# Substitutions in a minibinder against a PIN family toxin

The target is a putative toxin-antitoxin system toxin component of the PIN family, from Bacillota.

Target sequence: MICYAVIDTNVLVSALLSSNDMAATVQVVGRMIAGQIVPIYSREIMNEYEEVLNRKKFNFPRKMVRYVLKLIGECGIFVELQPMEVILPDIKDLPFYEVVMEKRKDGAYLVTGNLKHFPKEPYIVTARQLIDILDANKE

Starting binder sequence: MSEEKRKFLKDFFELMYDNSSTGDPEAFYKEFESELKNNPYFTDKFSEEEIEEILEYVKKKLQ

Computed backbone of the complex, before any changes:
């Protein structure tokens, strides 16, 4: 079962920091690596991933960051972002919202830990909610 | 503990909490505690005293 998703940067950060294989963000990244979750991204989103994941305070190994970003870029779906006049609590969330809205008709999800930053929609979900949706659809 | 270290650990708490789907504060706290005490990423950067300080802060925050 293949799922298309826009992945909030903080979901990637959470997954890369965690040592718990059962954590929902770790499972999202694991399914992305396995090809079950196909990431959707824009130039703006990829630029944010590169900036945030390479921050000195995280000290992630550069090879690990490059692997994750290369996977997203090569196996994901690129979308050219068209700016929208939308009011969100945090303007940094606009690129993620804009991409999922562009791909909503194709069944895409937005995966984020910051649900309060977005309109309440069934396709804007936490990592746990997405994993539960995917597991329920296997039945 | 320095303000920079405290901010990092508080930010990590918020990050983990925001990405948790559980409504059970005790289950979340146990997972958070385990990461800080057992994950070398944290144990190599923070002392036991610094970890206990943030755990006390988080425990009160979750009440």
């Amino acid at each position: 079962m293949i799922c298309y998703a826009v992945i909030d940067t903080n979901v990637l950060v959470s997954a890369l920091l965690s040592s718990n294989d059962m954590a929902a963000t770790v499972q999202v990244v694991g399914r992305m690596i396995a090809g079950q979750i196909v990431p959707i991204y824009s130039r703006e989103i990829m630029n944010e991933y590169e900036e945030v994941l390479n921050r000195k305070k995280f000290n992630f190994p550069r090879k690990m960051v490059r692997y994750v970003l290369k996977l997203i870029g090569e196996c994901g779906i690129f979308v050219e972002l068209q700016p929208m006049e939308v009011i969100l609590p945090d303007i940094k969330d606009l690129p993620f919202y804009e991409v999922v809205m562009e791909k909503r008709k194709d069944g895409a999800y937005l995966v984020t830990g910051n649900l309060k930053h977005f309109p309440k929609e069934p396709y804007i979900v936490t990592a746990r909610q997405l994993i539960d949706i995917l597991d329920a659809n296997k039945e | 503990m320095s303000e920079e270290k405290r901010k990092f650990l508080k930010d990590f708490f918020e990050l983990m909490y925001d990405n948790s789907s559980t409504g059970d504060p005790e289950a979340f706290y146990k997972e958070f505690e385990s990461e800080l005490k057992n994950n070398p990423y944290f144990t190599d950067k923070f002392s036991e005293e610094e970890i206990e300080e943030i755990l006390e802060y988080v425990k009160k925050k979750l009440q």

All structures here, and all verdicts on whether binding rises, falls or holds steady, are computed rather than measured.

## K45W

The starting design is the first reference, and the model cannot place it reliably on the target, so its residues have no assigned contacts. What happens when Lys45, in the binder's helix 3, becomes a bulky tryptophan?

Result: The substitution is predicted to weaken binding. The mutant has no dependable placement either, so a large aromatic group here seems to provide no anchor.

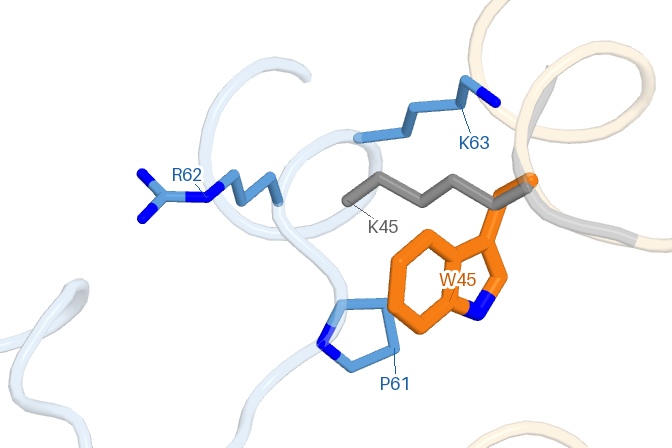
K45W, with the old binder laid onto the new pose, shows the old side chain in gray, the new one in orange and target Pro61, Arg62 and Lys63 in blue. The close-ups each come from a single predicted structure, whose polar contacts are dashed; the discussion ignores those that don't recur across predictions.

## F8N

What follows when the binder's Phe8, in helix 1, trades its ring for the small polar amide of asparagine?

Result: This mutant is less likely to bind, by the model, and its position stays uncertain. Losing hydrophobic surface may be the cost, though no contacts confirm this.

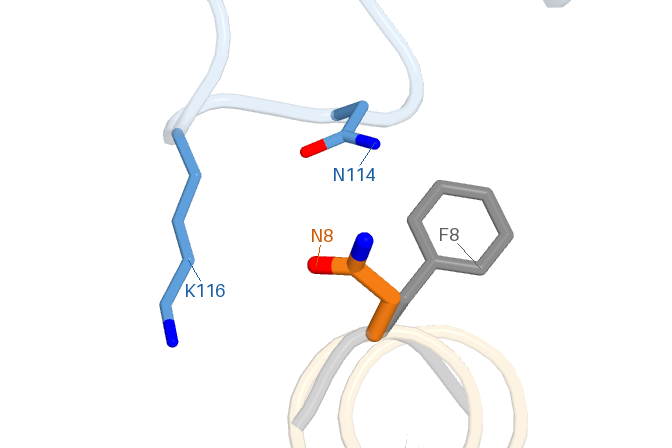
F8N appears with target Asn114 and Lys116, the old binder overlaid on the new pose.

## K45E

How does the binder respond when glutamate reverses the charge of Lys45 in helix 3?

Result: The modelled interaction gets weaker, still without a settled pose. Tryptophan and glutamate both remove a positive charge, which may be their shared drawback.

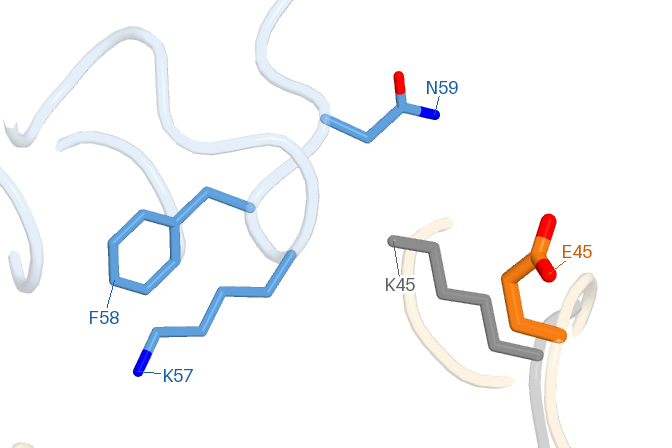
K45E is shown with target Lys57, Phe58 and Asn59.

## F8T+E31F+E35K

Threonine replaces Phe8 in the binder's helix 1, while Glu31 and Glu35 in helix 2 become aromatic and positively charged, respectively. How does this less acidic mutant compare?

Result: Binding is predicted to weaken. No reliable interface emerges, and the effects of the three substitutions cannot be separated.

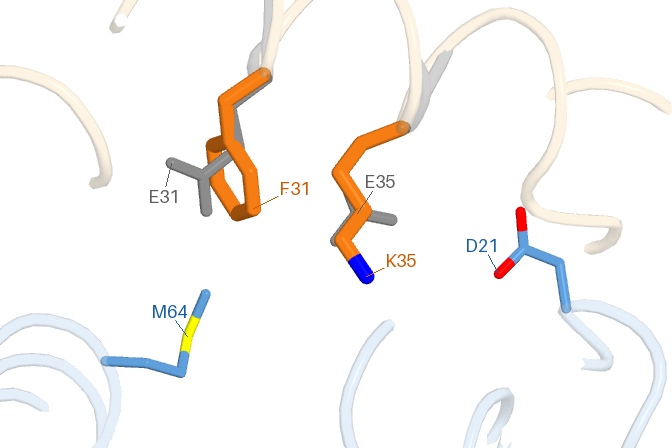
E35K and E31F appear with target Asp21 and Met64, the old binder overlaid on the new pose.

## D11I+L15V+E35I

What if isoleucine replaces the binder's acidic Asp11 in helix 1 and Glu35 in helix 2, while Leu15 in helix 1 shrinks to valine?

Result: By the model, the mutant is less likely to bind, and its placement is unresolved. All three new side chains are beta-branched, a shape that suits helices less well and might contribute.

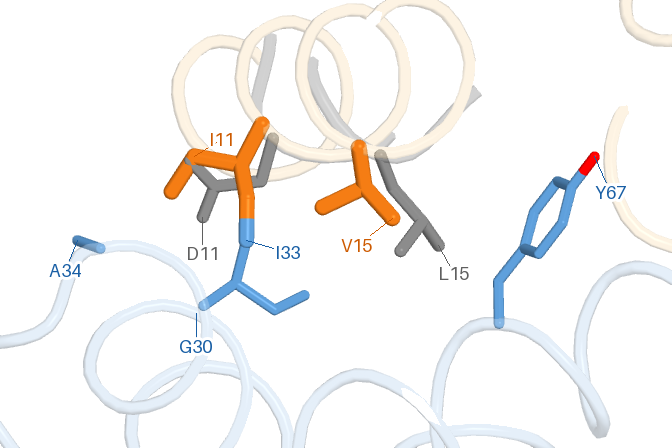
L15V and D11I appear with target Gly30, Ile33, Ala34 and Tyr67, the old binder overlaid on the new pose.

## E31Q

Glutamine keeps the size of the binder's Glu31, in helix 2, but removes its charge. Does that matter?

Result: The substitution is predicted to weaken binding. Neither design has a trustworthy pose, so contacts cannot say why.

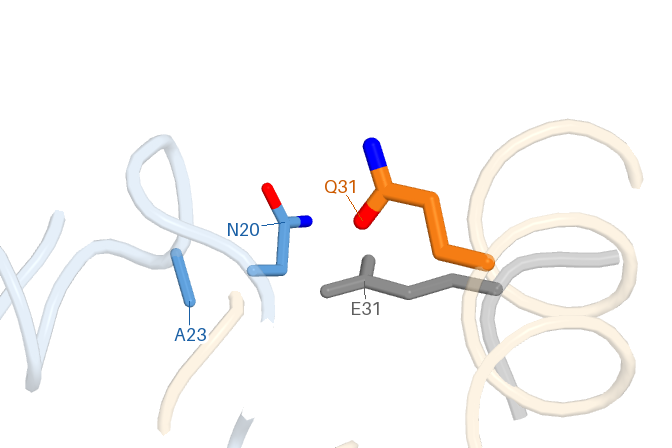
E31Q is shown with target Asn20 and Ala23.

## L15R+D18G+E35Y

In the binder's helix 1, Leu15 becomes a charged arginine and Asp18 loses its side chain, while Glu35 in helix 2 becomes tyrosine. What is the combined effect?

Result: The modelled interaction gets weaker and remains poorly defined. Glycine could loosen the helix, but no single substitution can be blamed.

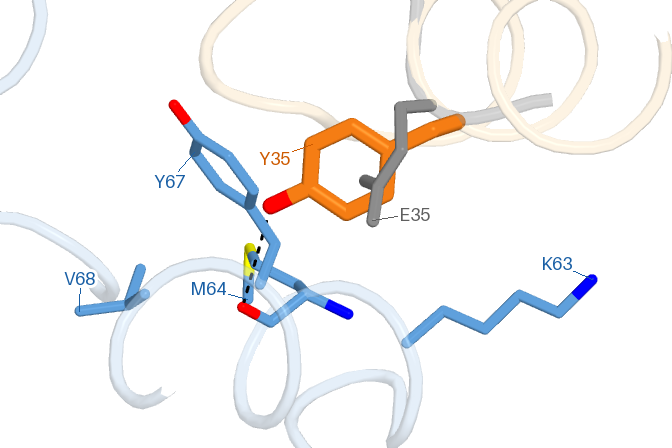
E35Y appears with target Lys63, Met64, Tyr67 and Val68, the old binder overlaid on the new pose.

## Y41I

What happens when Tyr41, in the binder's helix 3, exchanges its ring and hydroxyl for a compact isoleucine?

Result: The model rates this mutant less likely to bind. It again finds no convincing placement, leaving the cause open.

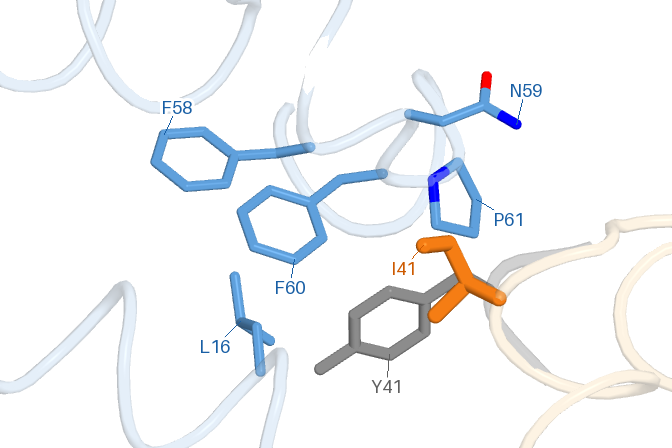
Y41I appears with target Leu16 and Phe58 through Pro61, the old binder overlaid on the new pose.

## N19S+E35P+Y57L

The binder's Asn19 in helix 1 shortens to serine, Glu35 in helix 2 becomes proline, and Tyr57 in helix 4 becomes leucine. How does the mutant fare?

Result: Predicted binding weakens, with no clear pose, and the starting design remains the reference. Proline may disturb helix 2, although it is not tested alone.

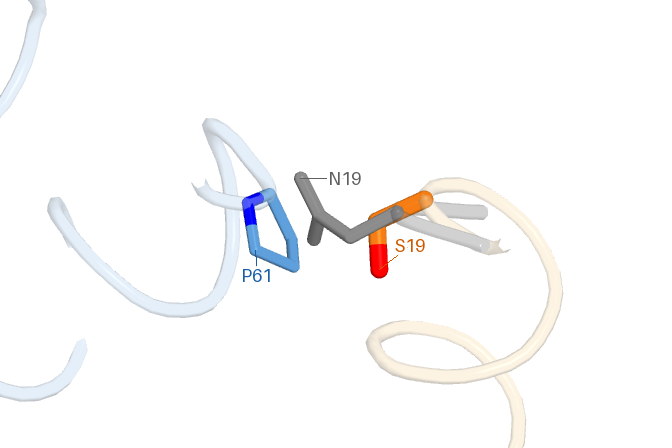
N19S appears with target Pro61, the old binder overlaid on the new pose.

## M16Q+S34D+F42Y

The binder's Met16 in helix 1 becomes a polar glutamine, Ser34 in helix 2 becomes aspartate, and Phe42 in helix 3 gains a hydroxyl as tyrosine. What do they do together?

Result: The mutant is far more likely to bind, by the model, and becomes the reference, carrying all three substitutions forward. The binder now takes a well-defined position. Its Gln16 lies against target Ser14 and hydrogen-bonds to that residue's side chain and backbone, while its Tyr42 hydrogen-bonds to the backbone of target Leu17. Binder Asp34 makes no lasting contact with the target.

The new amide and hydroxyl plausibly fix the orientation through bonds that methionine and phenylalanine cannot supply. Since the substitutions arrive together, however, the gain belongs to the set.

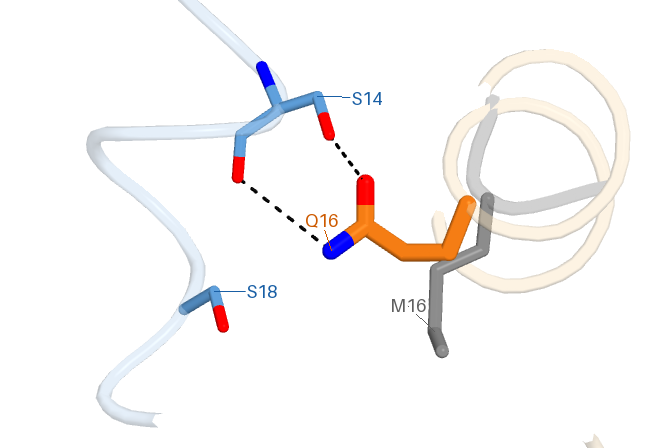
M16Q is shown with target Ser14 and Ser18.

## Q16H+E35L+Y42F

In the new reference, binder Gln16 and Tyr42 bond to target Ser14 and Leu17, and binder Glu35 in helix 2 rests against and hydrogen-bonds to Ser18 and Ser19 in a target loop. What if position 16 becomes histidine, 35 leucine and 42 phenylalanine again?

Result: The modelled interaction gets much weaker, and the defined pose is lost. Leucine and phenylalanine side chains cannot hydrogen-bond, and histidine presents its polar atoms differently from glutamine. Disrupting this polar network is the likely cause, though each substitution's share is unknown.

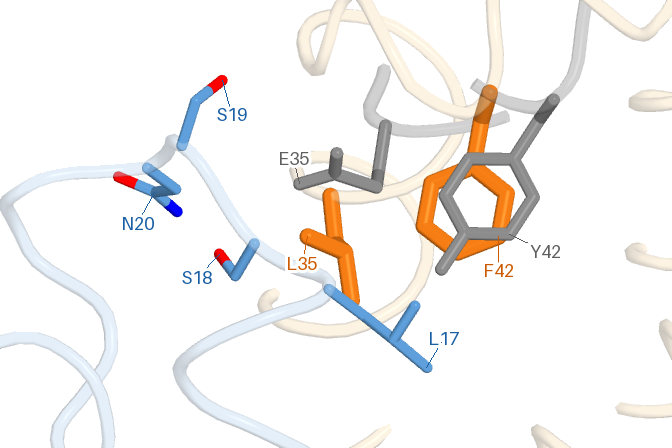
E35L and Y42F are shown with target Leu17, Ser18, Ser19 and Asn20.

## S21T

Binder Ser21, in the loop after helix 1, sits against target Arg128. What does threonine's extra methyl group do there?

Result: It is predicted to weaken binding. Thr21 still rests on target Arg128, so the contacts do not explain the decline.

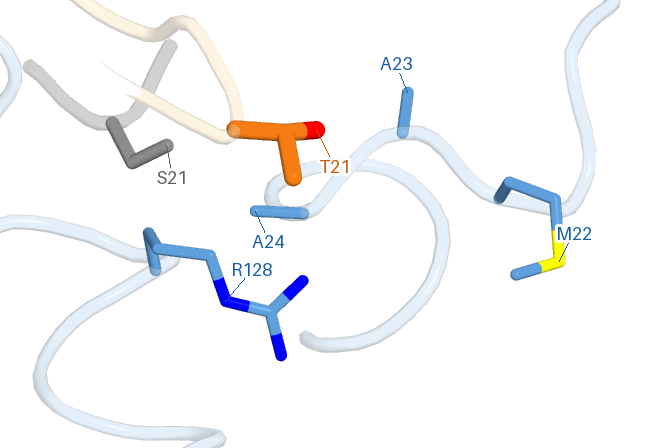
S21T is shown with target Met22, Ala23, Ala24 and Arg128.

## E31A

Binder Glu31, in helix 2, only grazes target Asn20. What comes of trimming it to alanine?

Result: The mutant is less likely to bind, by the model. Ala31 brushes the same residue, so direct contact offers no explanation. E31Q also lost ground in the starting design, suggesting that the negative charge may be useful here.

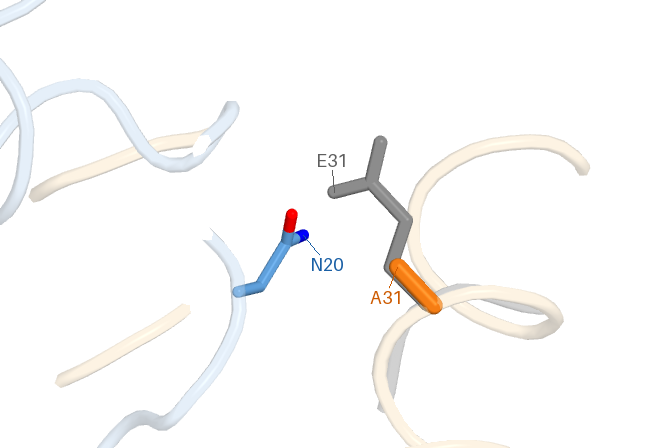
E31A is shown with target Asn20.

## Q16F

Binder Gln16, in helix 1, both touches and hydrogen-bonds to target Ser14. How does phenylalanine perform in its place?

Result: The substitution is predicted to weaken binding greatly, and the binder can no longer be placed reliably. This single change shows that the residue at position 16 matters in its own right. A bulky nonpolar ring probably cannot satisfy the serine's polar groups, and the earlier histidine-containing mutant is consistent with a need for glutamine's particular geometry.

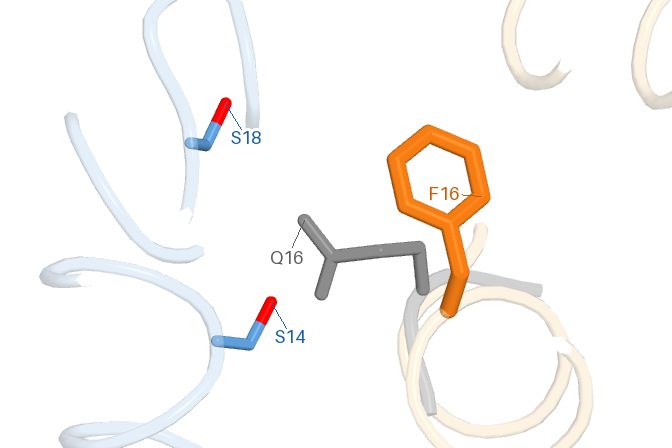
Q16F is shown with target Ser14 and Ser18.

## F12Y

Binder Phe12, in helix 1, makes hydrophobic contact with target Leu17. What changes when its ring gains a hydroxyl?

Result: Predicted binding is about the same, and the reference keeps Phe12. Tyr12 still lies against target Leu17, suggesting that the ring is the useful part. Elsewhere, binder Glu35 loses its hydrogen bond to target Ser18 without an evident net cost.

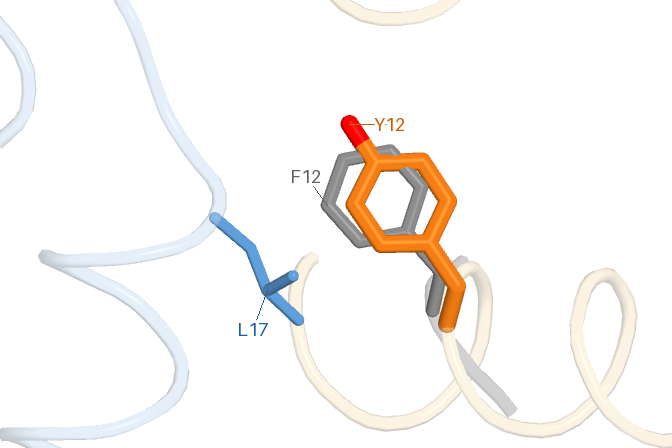
F12Y is shown with target Leu17.

## S20D

Binder Ser20, at the end of helix 1, has no persistent contact with the target. What happens with a negatively charged aspartate there?

Result: The modelled interaction gets stronger, and S20D is carried into the reference. Asp20 forms a salt bridge with target Arg128, sits against target Ala24 and hydrogen-bonds to its backbone. The carboxylate apparently reaches partners that the shorter, neutral serine cannot engage. Next door, binder Asn19 gains a backbone-to-backbone hydrogen bond with target Arg128 and gives up its packing against target Ser14.

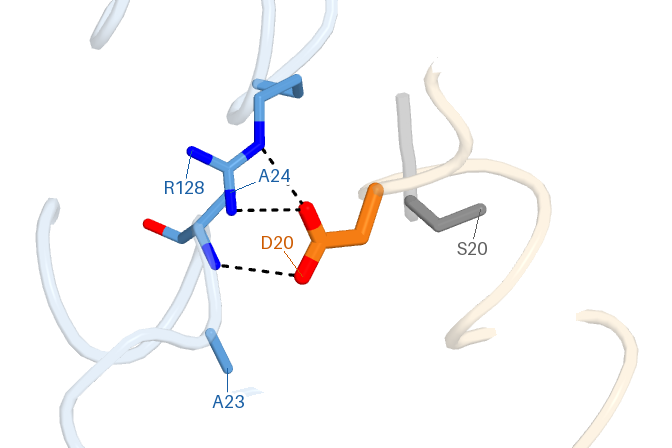
S20D is shown with target Ala23, Ala24 and Arg128.

## F12E

The ring of binder Phe12, in helix 1, still rests on target Leu17. What is the effect of glutamate at this position?

Result: The mutant is far less likely to bind, by the model, and its placement becomes uncertain. Since tyrosine is tolerated, the likely problem is exchanging a broad ring for a charge beside a hydrophobic leucine.

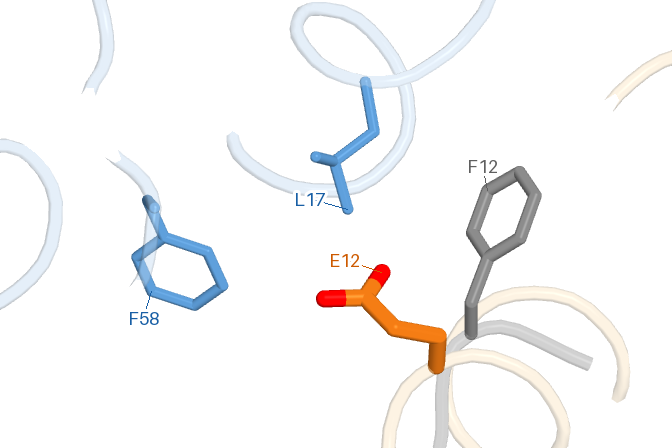
F12E is shown with target Leu17 and Phe58.

## The final design: M16Q+S20D+S34D+F42Y

The best design overall is predicted to bind far more strongly than the start, with a confidently modelled interface.

Final binder sequence: MSEEKRKFLKDFFELQYDNDSTGDPEAFYKEFEDELKNNPYYTDKFSEEEIEEILEYVKKKLQ

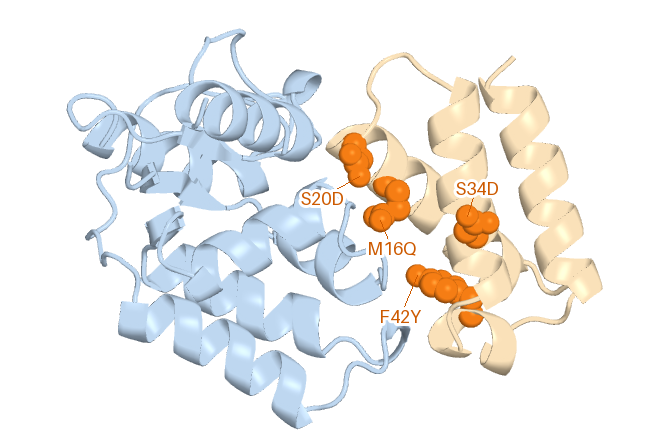
The whole final complex shows the target in pale blue, the binder in pale orange and the side chains that differ from the start as orange spheres.

## What does this target want from a binder?

The predictions favor a helix 1 that combines hydrophobic packing with well-placed polar groups. Binder Phe8 meets target Phe58, binder Phe12 meets target Leu17, and binder Leu15 lies across target Asn10, Val13 and Ser14. Position 12 accepts either phenylalanine or tyrosine. The clearest polar preferences are glutamine at 16, for target Ser14, and aspartate at 20, for target Ala24 and Arg128. Nearby, binder Asp18 touches target Gly113, binder Asn19 engages target Thr25, Gly113 and Arg128, and binder Thr22 rests on target Arg128, though none of these three is tested alone.

Beyond helix 1, the favored design uses hydrogen-bonding side chains: Glu35 for target Ser18 and Ser19, and Tyr42 for the backbone of target Leu17. Binder Tyr41 lies against that same leucine and bonds to the backbone of target Phe58.

The predictions most strongly disfavor glutamate at binder position 12, phenylalanine at 16, and replacing Gln16, Glu35 and Tyr42 together. They also favor keeping the binder's Ser21 and Glu31 and, in the starting design, Lys45, for reasons the contacts do not reveal.